Designing a nanobody against a RelE/ParE family toxin

A tyrosine sits on a helix of this bacterial type II toxin, a member of the RelE/ParE family, with leucines and isoleucines nearby and glutamates beyond them. That patch is the site for our nanobody. Every structure and binding outcome here is predicted, and none is measured.

Target: MPETRVIFFQDDRGEVPVLKWLNKLLKQDRKGYANCIARIEQLAEYGFELRRPAADFLRDGIYELRAKHIRVQYRILYFFHGQNVVILAHAIIKEDNQVPEREIDLALTYKNLFILNSEVHTYIESEEETDEEN

Starting nanobody: QVQLQESGGGLVQAGGSLRLSCAASGRTISNLFVGWYRQAPGKERELVATIYLMDVTYYADSVRGRFTIARDNAKNTVYLQMNSLNPEDTAVYYCNARPAYTFSRGGGRYWGQGTQVTVSS

Folding the sequences together gives this model.
Amino acid sequence: MPETRVIFFQDDRGEVPVLKWLNKLLKQDRKGYANCIARIEQLAEYGFELRRPAADFLRDGIYELRAKHIRVQYRILYFFHGQNVVILAHAIIKEDNQVPEREIDLALTYKNLFILNSEVHTYIESEEETDEEN
Amino acid sequence: QVQLQESGGGLVQAGGSLRLSCAASGRTISNLFVGWYRQAPGKERELVATIYLMDVTYYADSVRGRFTIARDNAKNTVYLQMNSLNPEDTAVYYCNARPAYTFSRGGGRYWGQGTQVTVSS
């Protein structure tokens, strides 16, 4: 049974670009946040089988996950690692007809860094530990 | 680590209402994504509603406008208020929880045992 895991890319400074972007949405655009999270959940459910209109291929192994609210369009750029792991690399609010090349290039840079050393570029969201009772 | 216990299911006439409760123990629900799923006999489990951080909510199209998900942090409980019920809502309803921003196929890591909702015509 294949299970798709969705992982956030972490850069050399310890920043987590997509998580930082999502936290900004949570403060400024709650419905956009909800719609983006729901799309990420669909990506975890379907993996590489997720198709238009929710996802599309861009280039060089970079895919876009699509969400919107009213007239605002969101794009979360991602790539696959192996069969069942998805790495969320970069996110934008789309203002043009196409995702700008520099945004794809940034996601590709993150992909190349991840391939070279995946452990240091994997954000690990620790599960909250419960206090043990005596 | 998180234990979930559903309650509030039962038999109700079409057009009626029920409120499901999902009581959590082991950790506070304020930083969890908590959702309700349902499964009718012979069908796949489907998402009904999810509550995210800051009480941001998401609903499946089939229940939008009829169901409301809410969180009570003081009671460590998530509720699903179900109004205008019809026979197609008949299913076992499951509560699901996971740490914020953890994503895997089939919902989160922690599941309740389910509560039966039956809507008679």
């Amino acid at each position: 049974m294949p299970e798709t895991r969705v992982i956030f890319f972490q850069d050399d400074r310890g920043e987590v670009p997509v998580l930082k972007w999502l936290n900004k949405l949570l403060k400024q655009d709650r419905k956009g946040y909800a719609n983006c999270i729901a799309r990420i959940e669909q990506l975890a459910e379907y993996g590489f089988e997720l198709r238009r209109p929710a996802a599309d291929f861009l280039r060089d192994g970079i895919y876009e996950l699509r969400a919107k609210h009213i007239r605002v369009q969101y794009r979360i750029l991602y790539f696959f690692h192996g069969q069942n792991v998805v790495i969320l690399a970069h996110a934008i609010i789309k203002e043009d007809n196409q995702v700008p090349e520099r945004e794809i290039d940034l996601a590709l840079t993150y992909k190349n860094l991840f391939i070279l050393n995946s452990e240091v570029h994997t954000y690990i969201e620790s599960e909250e530990e419960t206090d043990e009772e005596n | 680590q998180v234990q979930l216990q559903e309650s509030g299911g039962g038999l109700v006439q079409a057009g009626g209402s029920l409120r499901l409760s999902c009581a959590a123990s082991g950790r506070t629900i304020s930083n969890l994504f908590v959702g309700w799923y349902r499964q009718a006999p012979g069908k796949e489990r489907e998402l009904v509603a999810t509550i995210y951080l800051m009480d941001v909510t998401y609903y499946a199209d089939s229940v939008r406008g009829r169901f409301t998900i809410a969180r009570d942090n003081a009671k460590n409980t998530v509720y699903l208020q179900m109004n205008s019920l019809n026979p197609e809502d008949t299913a076992v309803y499951y509560c699901n929880a996971r740490p914020a921003y953890t994503f895997s196929r089939g919902g989160g890591r922690y599941w309740g045992q389910g509560t039966q909702v039956t809507v008679s015509s």

Residues are numbered sequentially along each chain, without an antibody numbering scheme. Each mutant is compared with the parent sequence, meaning the best design so far.

1. L32P, in CDR1, outperforms the starting design in silico and becomes the parent sequence. Neither leucine nor proline keeps steady contact with the target. Elsewhere, binder Y58 gains packing on target A34, while binder R109 loses its salt bridge to target E127. Proline may influence the loop's shape, but the contacts do not explain the gain.

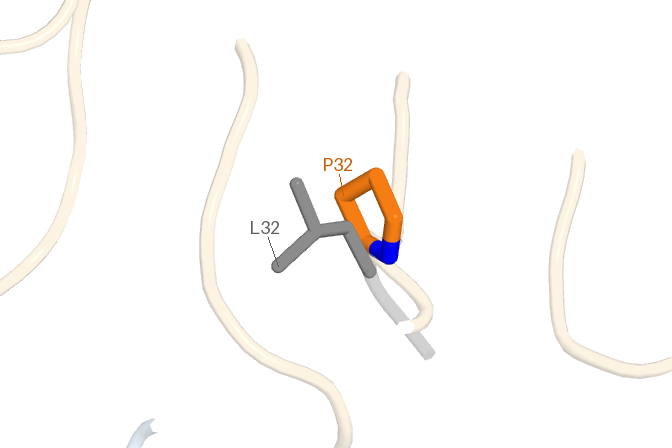
L32P, with no target residue near enough to draw; close-ups show the old side chain in gray, the new one in orange and target residues in blue. Only one of the repeated predictions is pictured each time, with dashes for its possible hydrogen bonds; the text goes by what most predictions agree on, which may be fewer bonds.

2. Y101K, in CDR3, is expected to be a much weaker binder. The tyrosine lies against target F8, L19, Y33 and I37 and hydrogen-bonds to N23 and Y33. Lysine gives all of this up for a salt bridge with target E129, and the nanobody shifts position. A flexible, charged chain seems a poor replacement for a ring in this largely hydrophobic pocket.

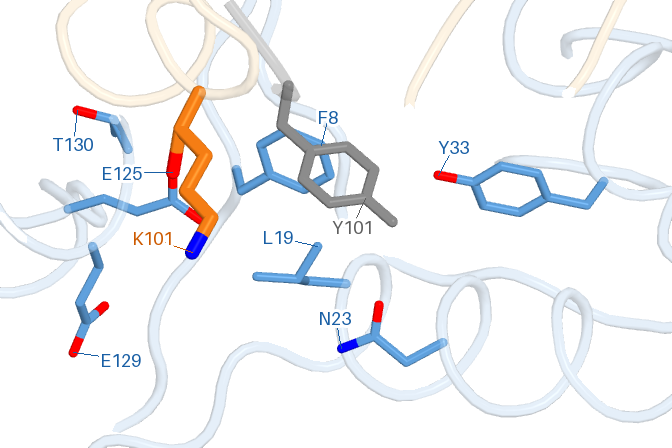
Y101K with target F8, L19, N23, Y33 and E129.

3. With F103P, also in CDR3, computed binding goes down sharply. Phenylalanine packs against target V6, F8, I37, I40 and E41, and its backbone hydrogen-bonds to that of V6, a strand residue. Proline retains only F8, and the binding pose moves. It has neither the large aromatic ring nor a backbone NH to donate, so both losses probably matter.

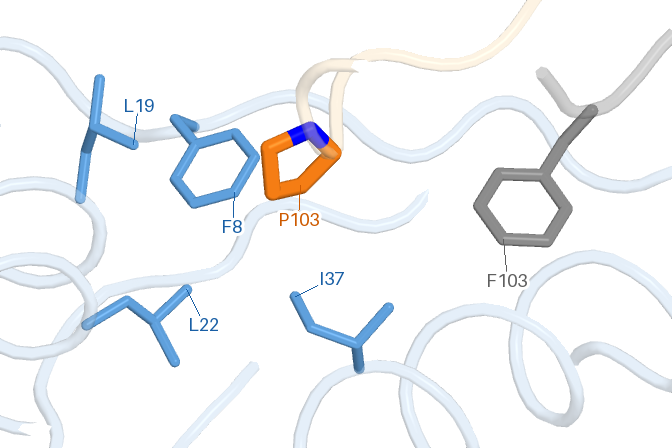
F103P with target F8, L19, L22 and I37, the old binder overlaid on the new pose.

4. V56A, in CDR2, is predicted to strengthen binding and joins the parent sequence. Valine rests on target R30 and A34, whereas alanine rests on R30 and Y33. The smaller side chain may let the loop settle more comfortably against this helix. The gain comes even though binder F103 loses its backbone hydrogen bond to target V6.

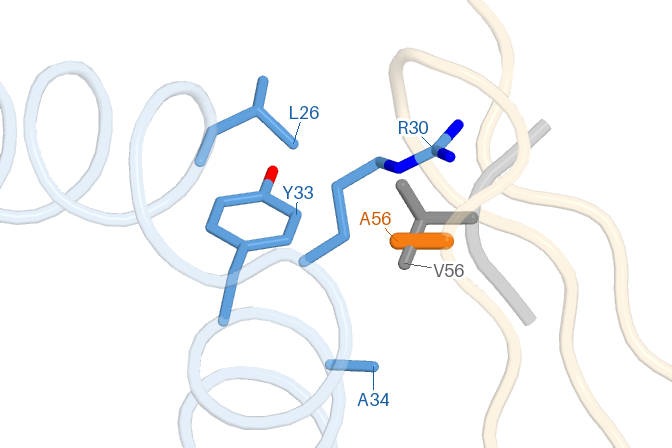
V56A with target L26, R30, Y33 and A34.

5. Y101F underperforms the parent sequence in silico. The ring still meets target L19, Y33 and I37, but removing the hydroxyl takes away the hydrogen bonds to N23 and Y33, and the F8 contact goes too. Together with the larger drop for lysine, this suggests that the pocket rewards both the ring and its polar tip.

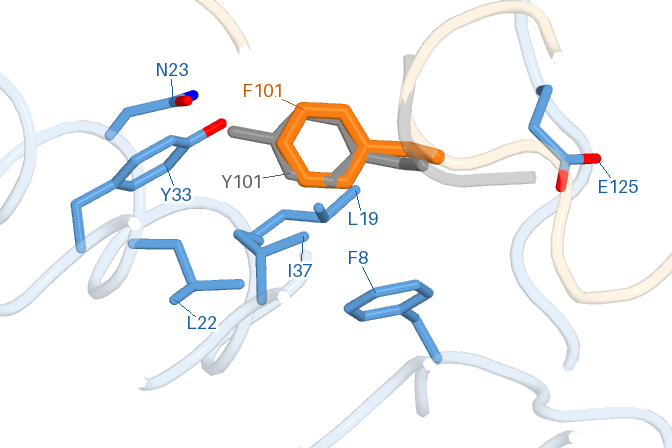
Y101F with target F8, L19, N23, Y33 and I37.

6. A56D is predicted to weaken binding severely. Alanine fits against target R30 and Y33, but the aspartate mutant cannot be placed on the target with confidence, so there are no new contacts to read. One possibility is that burying a carboxylate against the helix costs more than the nearby arginine can repay.

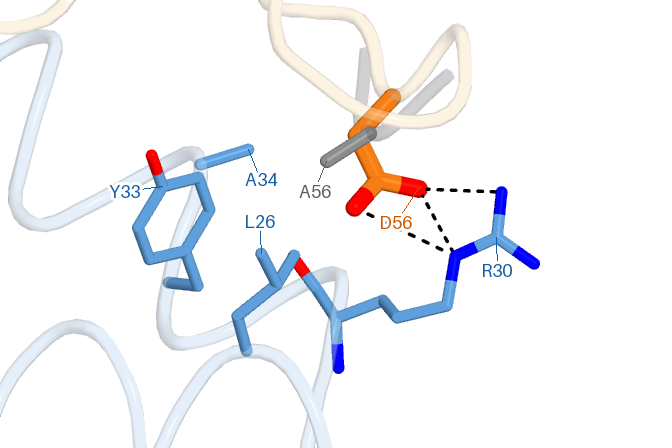
A56D with target L26, R30, Y33 and A34.

7. T102Y, in CDR3, raises computed binding and is carried into the parent sequence. Threonine has no lasting target contact, while tyrosine reaches far enough to pack on target R5 and hydrogen-bond to E3. Next door, binder F103 gains a backbone hydrogen bond to target R5 and recovers the one to V6. The new ring plausibly helps hold the loop along the target's strand.

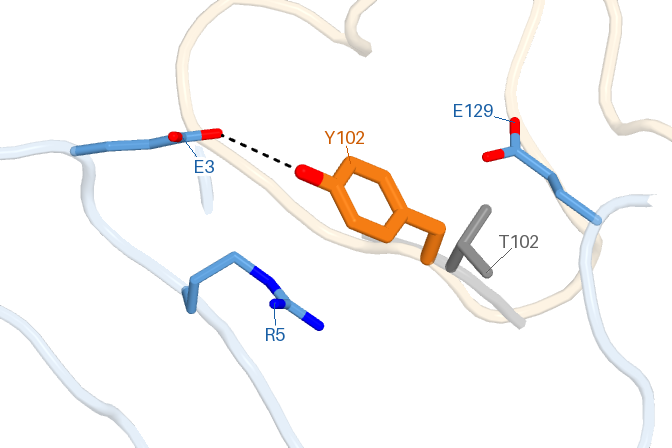
T102Y with target E3, R5 and E129.

8. F103K falls far below the parent sequence in silico. Phenylalanine supplies those backbone bonds along with its packing on target V6, F8, I37, I40 and E41, and with lysine no reliable pose emerges. Unlike proline, lysine keeps its backbone NH, which suggests that the large nonpolar side chain matters in its own right.

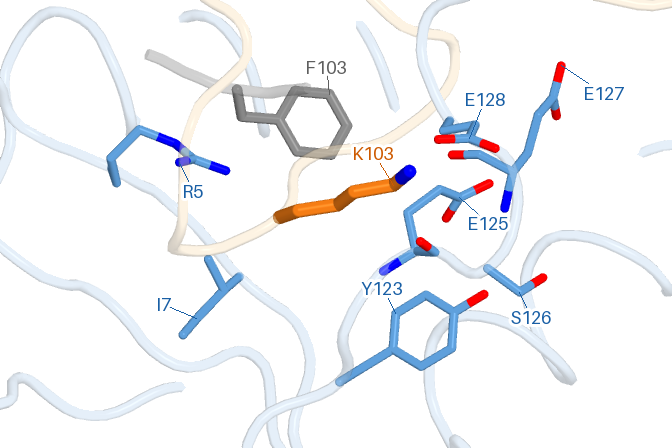
F103K overlaid on the earlier design's pose, with target R5, I7, Y123 and E125.

9. L53K, in CDR2, is expected to be a weaker binder. Both side chains touch target L26 and Y33, though binder T57 loses its backbone hydrogen bond to target K31 in the mutant. Lysine's carbon chain can mimic some of leucine's packing, but its charge is probably less welcome on a hydrophobic surface near target R30 and K31.

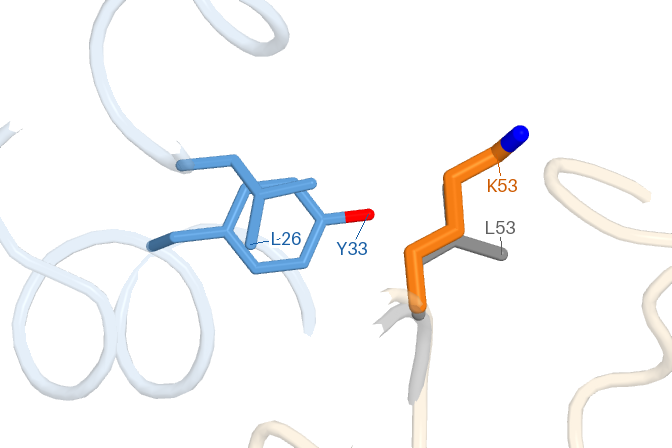
L53K with target L26 and Y33.

10. P32L leaves computed binding about the same, so the parent sequence keeps its proline. This mutation restores the original leucine, and again neither residue holds a contact with the target. Proline's earlier advantage may depend on the rest of the sequence, or it may be less dependable than it first appeared.

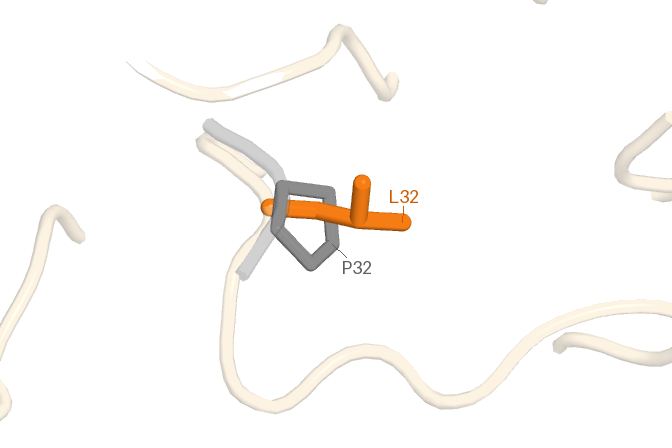
P32L, with no target residue close enough to be shown.

11. S30K, in CDR1, performs on a par with the parent sequence in silico and is not adopted. Serine makes no consistent contact, and lysine only grazes target E133 near the end of the acidic tail. Such a glancing encounter between opposite charges, probably exposed to water, appears to add little.

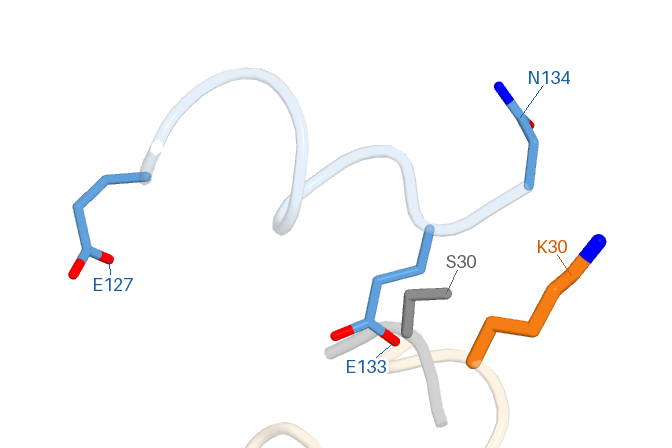
S30K with target E127, E133 and N134.

12. For A56E, computed binding goes down steeply. Glutamate keeps alanine's packing on target R30 and adds a salt bridge to it, but loses the contact with Y33. An attractive charge pair is no guarantee of a better interface. With alanine ahead of valine and both acids far behind, this spot seems to favor a small, uncharged residue.

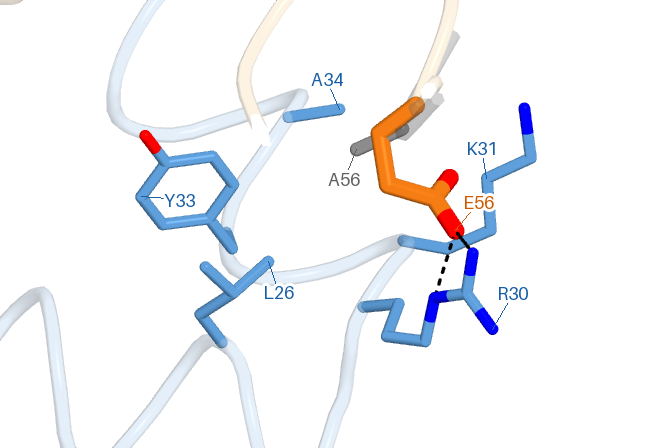
A56E with target R30, K31, Y33 and A34.

13. R27E, in CDR1, is predicted to make little difference to binding, and the parent sequence stays as it is. Arginine lies along target E129, T130 and D131, forming salt bridges with the acids. Glutamate loses these and puts a like charge beside E129. That such a reversal is tolerated suggests a mobile tail that contributes little grip.

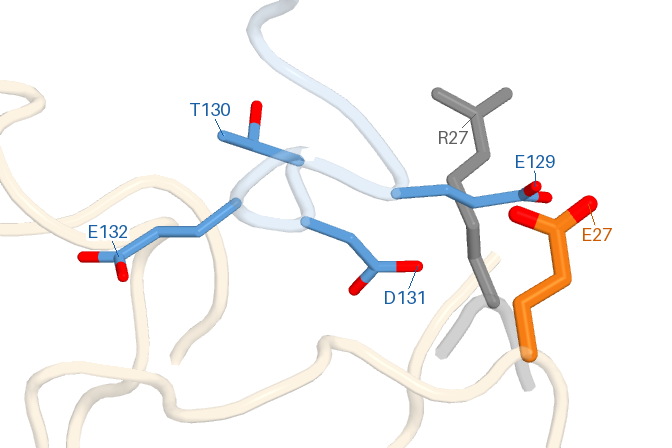
R27E with target E129, T130 and D131.

14. R105N, in CDR3, roughly matches the parent sequence in silico and is not kept. Arginine packs on target T4 and E45, with a backbone-to-backbone hydrogen bond to T4. Asparagine preserves that bond, packs on target E3, A44 and E45, and hydrogen-bonds to the backbone of P2, T4, A44 and E45. The extra bonds may simply replace ones otherwise made with water.

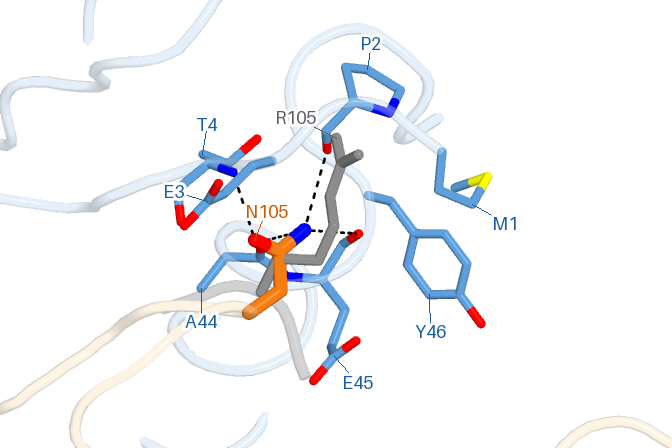
R105N with target P2, E3, T4, A44 and E45.

15. With G106Y, also in CDR3, computed binding holds about level, and the parent sequence is retained. Glycine's backbone hydrogen-bonds to target E45, while tyrosine instead leans on target E3. This looks like an even trade at the edge of the site.

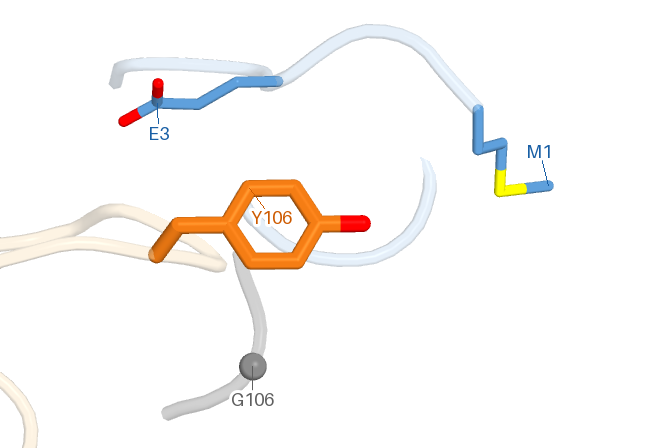
G106Y with target M1 and E3, the old binder overlaid on the new pose.

The best design overall carries L32P, V56A and T102Y. It far outperforms the starting nanobody in silico, and its interface is predicted with confidence.

Final nanobody: QVQLQESGGGLVQAGGSLRLSCAASGRTISNPFVGWYRQAPGKERELVATIYLMDATYYADSVRGRFTIARDNAKNTVYLQMNSLNPEDTAVYYCNARPAYYFSRGGGRYWGQGTQVTVSS

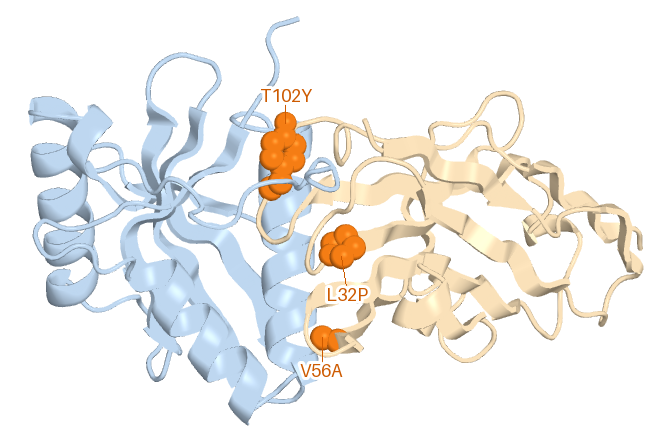
The final complex, with the target in pale blue, the binder in pale orange and the side chains that differ from the start as orange spheres.

So what does this target want? The predictions favor an aromatic stretch in the binder's CDR3. Position 101 does best with tyrosine, whose ring fills the pocket by target F8, L19, Y33 and I37 while its hydroxyl reaches N23 and Y33. Position 103 does best with phenylalanine, packed between the target's strand and helix with its backbone bonded to the strand. Between them, tyrosine at 102 adds contacts with target E3 and R5. In CDR2, the predictions favor a hydrophobic leucine at 53, against target L26 and Y33, and a small, neutral alanine at 56.

The mutations to avoid, by the same predictions, are lysine at binder positions 53, 101 or 103, proline at 103, acids at 56 and removal of the hydroxyl at 101. Positions 27, 30, 105 and 106 tolerate the changes tried, and the case for proline at 32 is uncertain. Computed binding here appears to depend more on a good fit in the hydrophobic center than on charge pairs around the rim.